Reshaping a minibinder against an Lrp/AsnC family regulator

The target is an Lrp/AsnC family transcriptional regulator from Propioniciclava, possibly a single domain of it.

Target sequence: MERIDEQIIGLLSRDGRMSYTDLGKATGLSTSAAQQRVRRLEQRGVITGYKAIVDPQALGKLLTGFVSVRLRDDMSEDELPELIADLPEVVSCYSMAGLASYLLKVQVESPADLERVLKEIRHRVSVATETQLVLSVPYADRPLV

Starting binder: MSDFMKKLVRQVLEKLKGMSKEEYDKFIEEMKEKQGHNEAWREFIEEIESRSPEVKNGRVVVRLDQ

Predicted complex (target, then binder):
């Protein structure tokens, strides 16, 4: 990857609404050259998308928990993600090495809501769960470059 | 309080155990500020406070048993 492409990625990682003109100013490219490079990074799948970053507290999502999931003997390993995919409170699902099969990131309004979501998961799939509350987030999802 | 909720309270108490009074007061204040008027959060915080009322040798002592 070229140094200029890393520079563009870093700038867009911090401000995804940065104009091609401002990208060009920051990198020494013309507006059209900056646009061309961004388009290429998108087409190659280096830049996979753009999103608003939203404060969970603004949506009343005051509690985050990480839930380790262990499948019981009668459950296929590959079924859990599909079976719980429509639960919006489960914002991340990771297939894990080790004793737990999955790690879920769950965002809800309260501890009681967390319990409700976990009961729903256990209703849908034969699993044991272990939960750890997130007490604070000093930082998350920082730019790679 | 459900068994699940008691487990969550226990997790928080384990983290608070041995904090200085200043660290503990800051932690509790921050929880209360973030949770506002949420009734379920208020009950949760009150339970934590009831099980961490003492300071010994400058460190918070917690009651973990049911």

All structures and outcomes here come from computational prediction, not from measurement.

What happens with L8M, where the binder's first helix meets the target's L133? The substitution is predicted to be harmless but no help, and the starting design stays. Methionine lies against the target's T131 as well as L133, so a flexible side chain of similar size seems able to stand in for leucine.

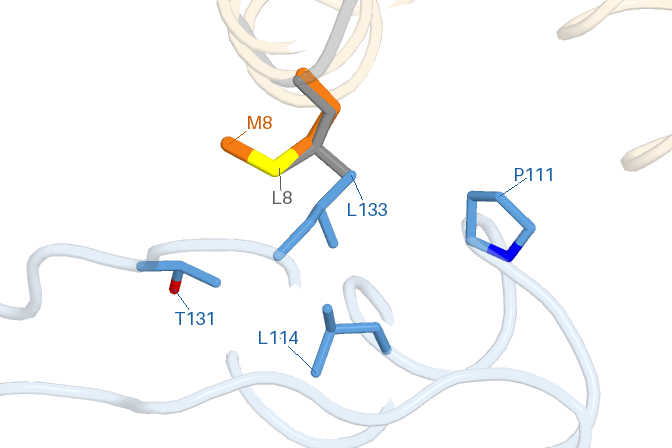
L8M is shown with the old side chain in gray, the new one in orange and the target's P111, L114, T131 and L133 in blue. These views use one predicted model apiece and draw its polar contacts as dashes; the text goes by what most predictions agree on, which may be fewer bonds.

How does K34T/Q35W/F44I fare? The binder's K34 grazes the target's Q57, L62 and L135, Q35 rests on L62, and F44 covers P111 and L133. The variant underperforms in silico and is dropped. It has no reliable modelled placement, and the blame cannot be assigned to any one substitution.

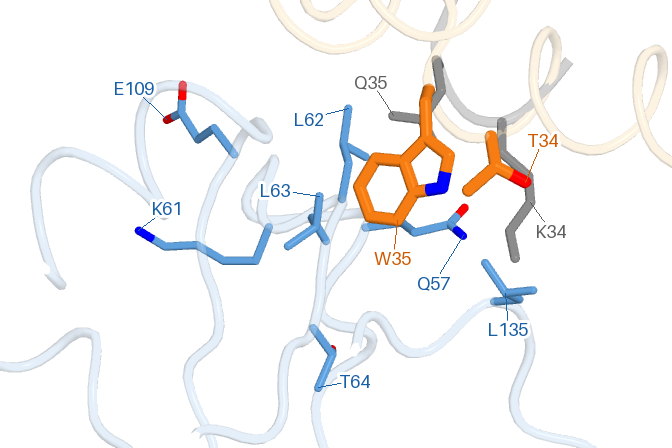
Q35W and K34T are overlaid on the earlier design's pose, near target Q57, L62, E109 and L135.

What does A40G do in the binder's third helix, where alanine just brushes the target's S110? It is computed to be favorable and becomes the running best. Glycine lightly touches both S110 and P111. Losing the methyl group may let the helix settle closer, though such faint contacts explain little.

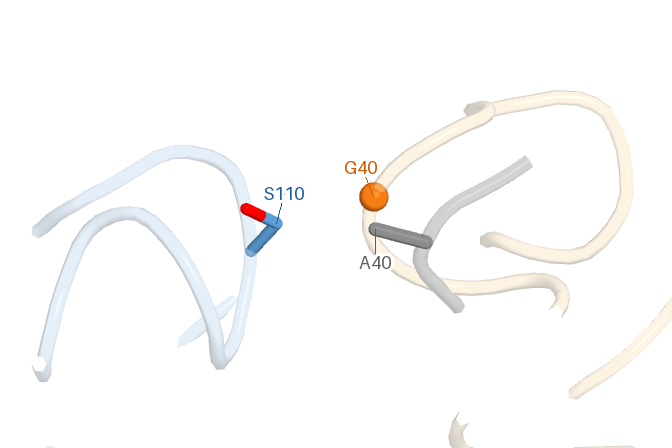
A40G is shown beside target S110.

What follows from F4P, when the binder's F4 nestles among the target's L114, E115, L118 and T131? Predicted affinity is far lower, and phenylalanine stays. No dependable pose emerges. Proline probably cannot fill the space left by the ring, and it may also disturb the first helix.

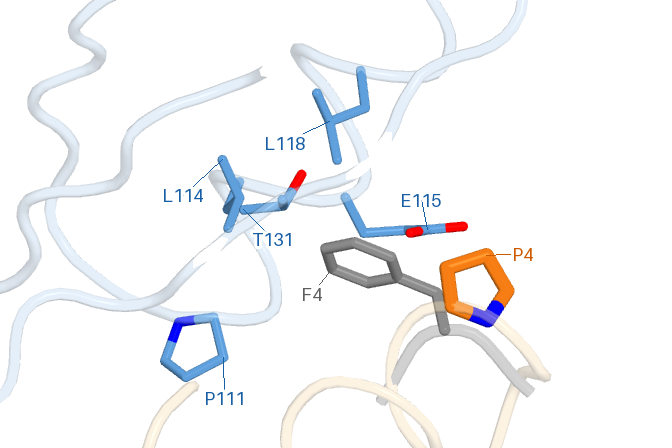
F4P is shown with target P111, L114, E115, L118 and T131.

How about L8F/K15M/F44L? In the running best, L8 skims the target's P111, L114 and T131, K15 leans on L135, and F44 meets P111 and L133. The set is predicted to be very harmful and is discarded. The binder's position becomes uncertain, leaving no contacts to show which change matters.

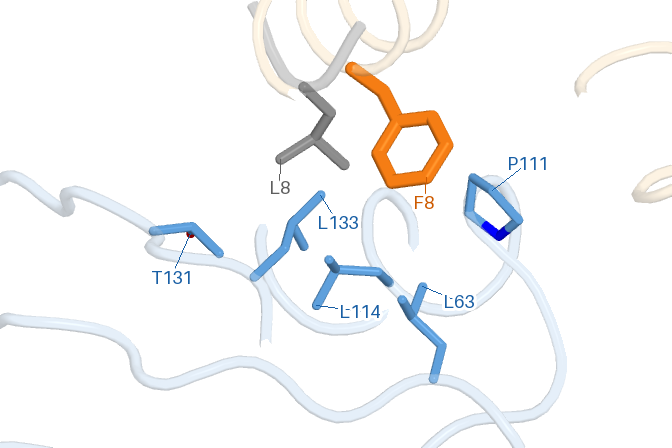
L8F is shown among target L63, P111, L114, T131 and L133.

What is the effect of S2Y, given that the binder's S2 hydrogen-bonds to the target's E115? This trial underperforms in silico, so serine remains. Tyrosine only grazes E115, and the binder's Q35 leaves L62, although L8 gains contact with P111 and K34 bonds to the backbone of L135. A short side chain probably places its hydroxyl better for the glutamate.

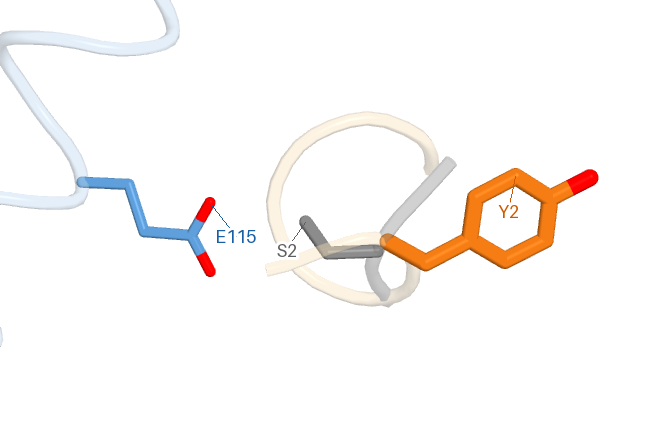
S2Y is shown next to target E115.

What does L8F do alone, replacing the leucine that lightly touches the target's P111, L114 and T131? It is computed to be unfavorable and is not kept. The ring contacts P111, L114, E115, L118, T131 and L133, while the binder's F4 shifts off L114 toward K119 and R122. The new ring seems to crowd F4 out of its site, so broader contact need not mean a better fit.

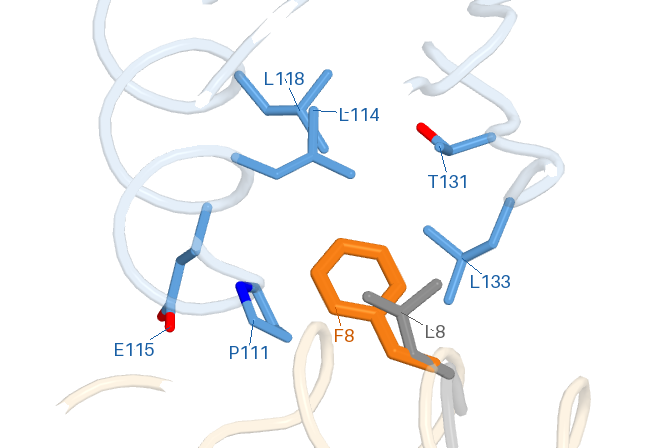
L8F is shown with target P111, L114, E115, L118, T131 and L133.

Where does F4Q/K15R/F44M lead? It replaces the binder's ring beside the target's L114 and L118, its lysine on L135 and its ring on P111 and L133. Predicted affinity falls sharply, and the running best stands. No trustworthy complex is modelled. Losing both aromatic side chains is a plausible cause, but K15R is not tested separately.

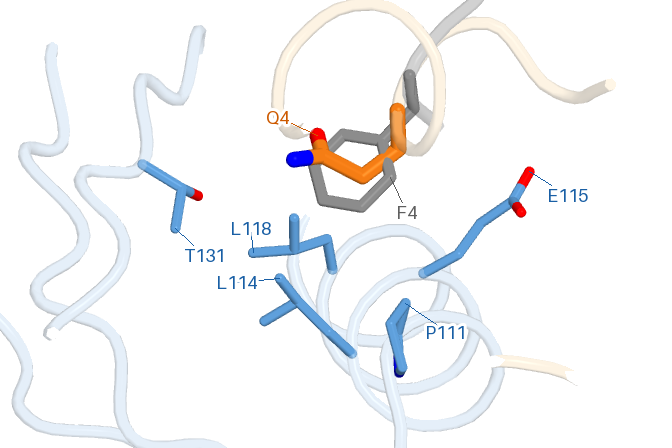
F4Q is shown near target L114, E115, L118 and T131.

What comes of M5E, at a binder methionine that rests on the target's P111? The variant outperforms the running best in silico and takes its place. Glutamate touches P111 and A112, despite the like charge of the target's E115 nearby. Elsewhere, the backbone of the binder's K34 hydrogen-bonds to Q57, Q35 bonds to the backbone of L62, and H37 reaches L62. The gain may come from a small reseating of the whole binder.

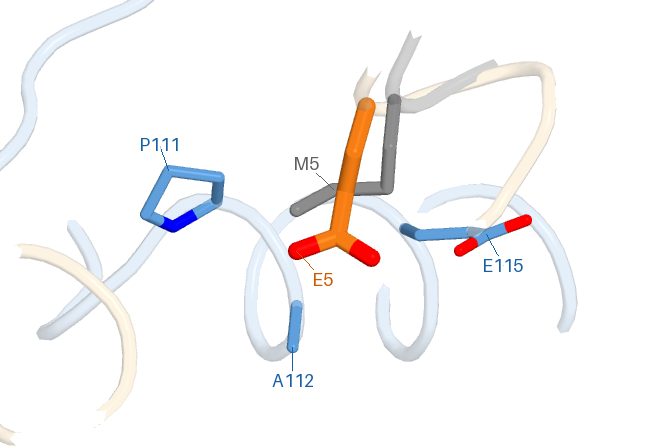
M5E is shown with target P111, A112 and E115.

How does K34N/H37N/N38Q compare? The binder's K34 touches and bonds to the target's Q57, while H37 and N38 in the following loop lie on L62. The combination is computed to be strongly unfavorable and is set aside. Q38 keeps L62, but N34 only brushes Q57 and L62, N37 has no lasting contact, and F44 loses L133. Together the changes appear to loosen this edge of the interface.

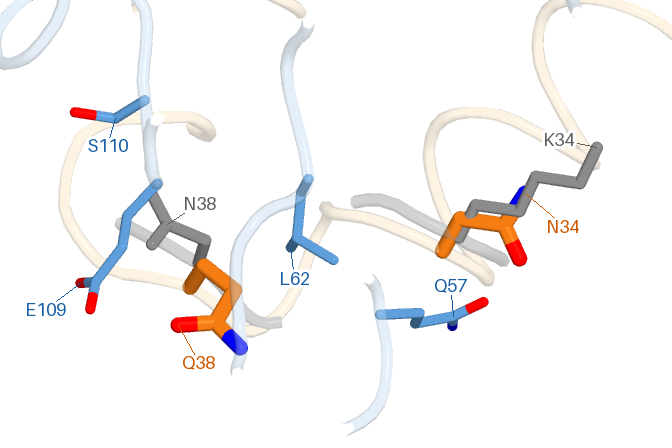
K34N and N38Q are shown with target Q57, L62, E109 and S110.

What about F4Y/K34P/Q35N, which alters the binder's ring near the target's L114 and L118 and the residues bonding to Q57 and L62? It underperforms badly in silico and goes no further. The model finds no convincing arrangement. A hydroxyl in a greasy site or a proline in the second helix could each be responsible.

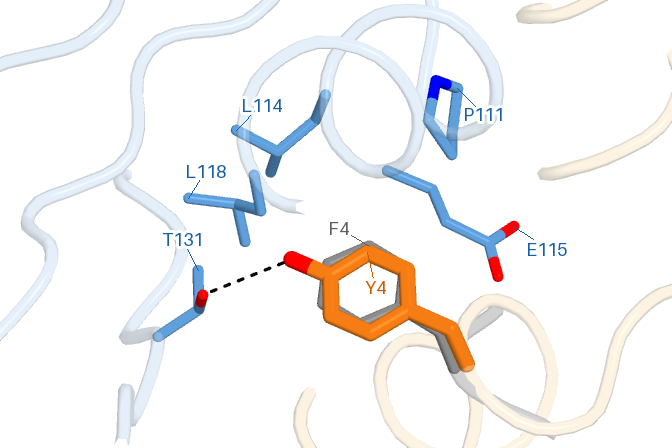
F4Y is shown among target P111, L114, E115, L118 and T131.

Does M31F matter, when the binder's M31 has no lasting contact with the target? Predicted affinity is lower, and methionine is retained. Phenylalanine makes no lasting contact either, but E5 loses the target's A112 and H37 loses L62. The effect is presumably indirect, perhaps through the way the binder's helices fit together.

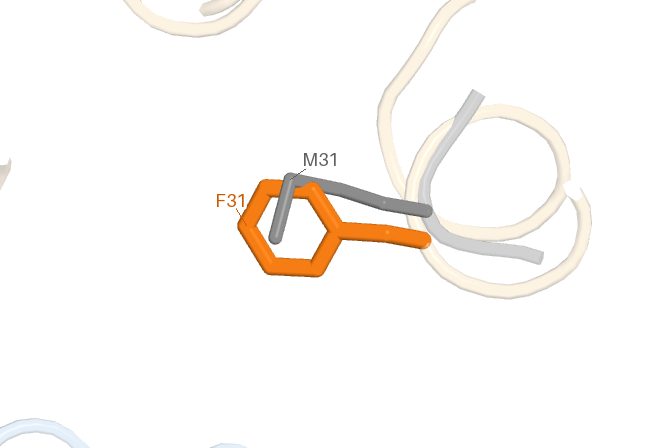
M31F is shown, with no target residue close enough to draw.

What results from F4M/E5P/F27L? The binder's F4 sits against the target's L114, E115, L118 and T131, E5 against P111 and A112, and F27 against L135. The trio is predicted to be severely harmful and is rejected. Its pose is too uncertain to read. Removing two rings and putting proline in a helix are all possible causes.

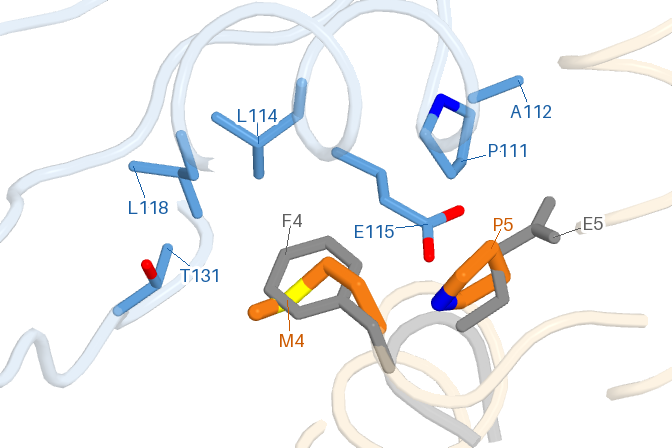
F4M and E5P are shown with target P111, A112, L114, E115, L118 and T131.

What does K6L change, at a first-helix lysine that does not steadily touch the target? Predicted affinity is about the same, and the running best holds. Leucine also stays clear of the target, which probably explains the tolerance.

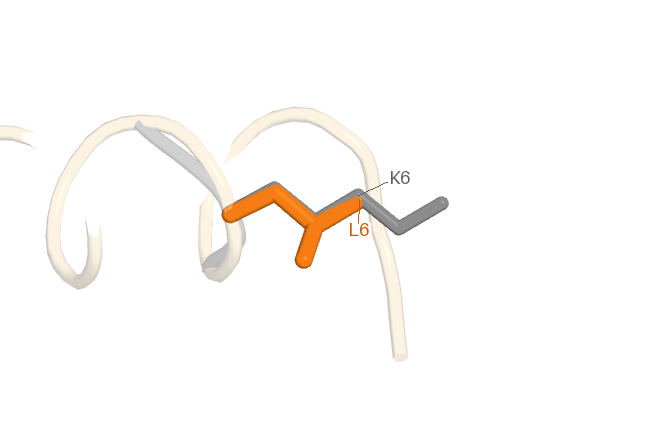
K6L is shown, with no target residue within drawing range.

And E29A, at a second-helix glutamate that likewise lacks a steady target partner? It is computed to be neutral and is not adopted. Alanine finds no partner either, so this charge seems to contribute little.

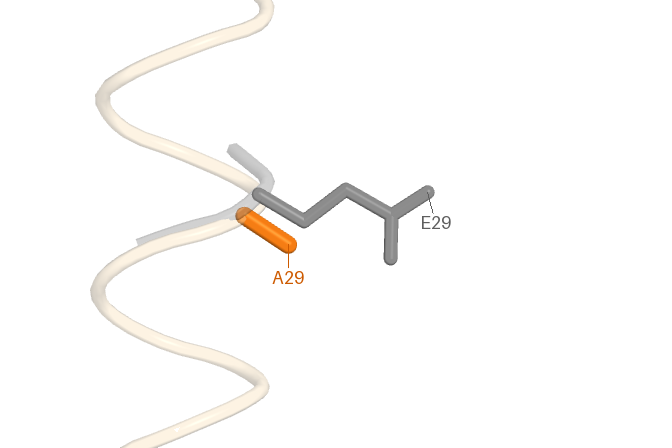
E29A is shown without target residues, as none is near enough.

What is the consequence of K17A, in a binder loop with no regular target contact? The substitution is predicted to be harmless, but the running best is unchanged. Alanine remains off the interface. The backbone bond from the binder's K34 to the target's Q57 disappears, suggesting that it is dispensable.

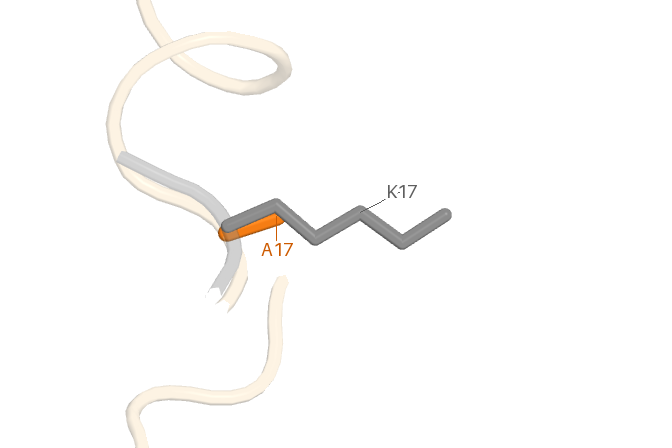
K17A is shown, with no target residue near enough to include.

How does S2K/F4H/Q35L perform? The binder's S2 bonds to the target's E115, F4 contacts L114, E115, L118 and T131, and Q35 bonds to the backbone of L62. Predicted affinity is much lower, and the set is abandoned. K2 touches E115 without the hydrogen bond and nears the target's positively charged K119. H4 loses T131, and L35 touches L62 but has no side-chain donor. These losses apparently outweigh new contacts from E5 to A112's backbone, N38 to E109 and W41 to L133.

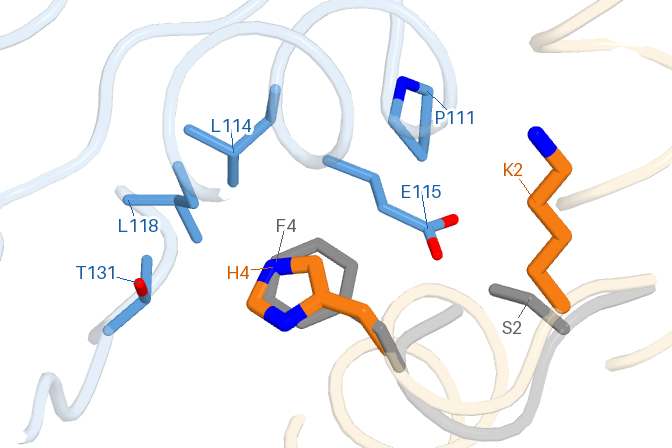
F4H and S2K are shown with target L114, E115, L118 and T131.

What happens with K6L/M31F/Q35R? The binder's K6 and M31 have no steady target contacts, while Q35 lies on the target's L62 and bonds to its backbone. The combination outperforms the running best in silico and is carried forward. R35 hydrogen-bonds to the backbone of L135, F31 grazes L135, L6 stays away, and N38 touches and bonds to E109. Meanwhile E5 loses A112, K34 loses its Q57 bond, and F44 loses L133. Since K6L alone is computed to be neutral and M31F alone unfavorable, arginine's long reach may matter, but Q35R is never isolated and the substitutions may act together.

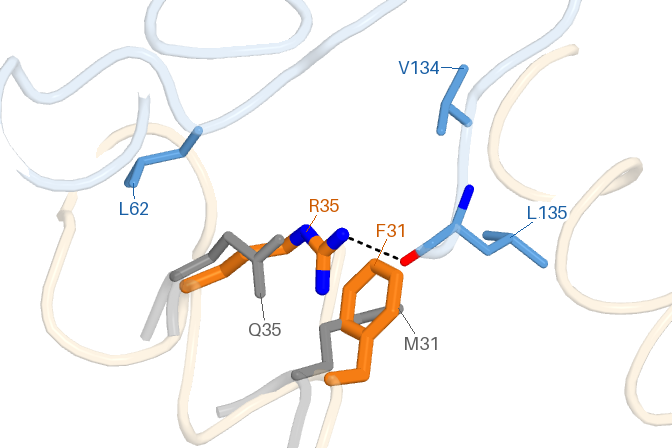
Q35R and M31F are shown with target L62, V134 and L135.

This is the best design overall. It carries M5E/K6L/M31F/Q35R/A40G, has a confidently modelled interface, and far outperforms the start in silico.

Final binder: MSDFELKLVRQVLEKLKGMSKEEYDKFIEEFKEKRGHNEGWREFIEEIESRSPEVKNGRVVVRLDQ

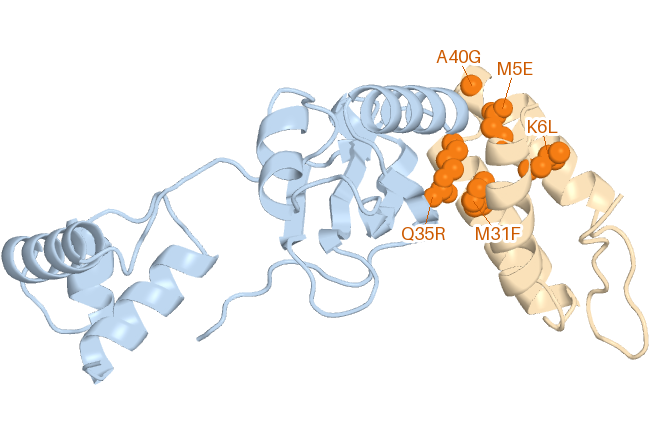
The final complex has the target in pale blue, the binder in pale orange and side chains that differ from the start as orange spheres.

For this target, the predictions favor hydrophobic contacts framed by hydrogen bonds. The binder's F4 occupies the patch formed by the target's L114, E115, L118 and T131, and every variant replacing it fares far worse in silico, though only proline is tried alone. W41 covers the target's L62, L63, S110 and P111 and bonds to the backbone of E109, F44 adds a ring on P111, and K15 and F27 lie against L135. Of these binder residues, W41 is never varied and the others change only in combinations.

Around that core, the predictions favor a small hydroxyl at binder position 2 for the target's E115, glutamate over methionine at 5, a medium aliphatic side chain at 8 and glycine over alanine at 40. The best design also uses Q11 to bond to the backbone of the target's T131 and L133, R35 for the backbone of L135, and H37 and N38 to cover L62, with N38 bonding to E109. Binder positions 6, 17 and 29 tolerate the changes tried. The predictions argue against proline at 4, bulky rings at 2 or 8, M31F on its own, and replacing the contacts at 34, 37 and 38 together.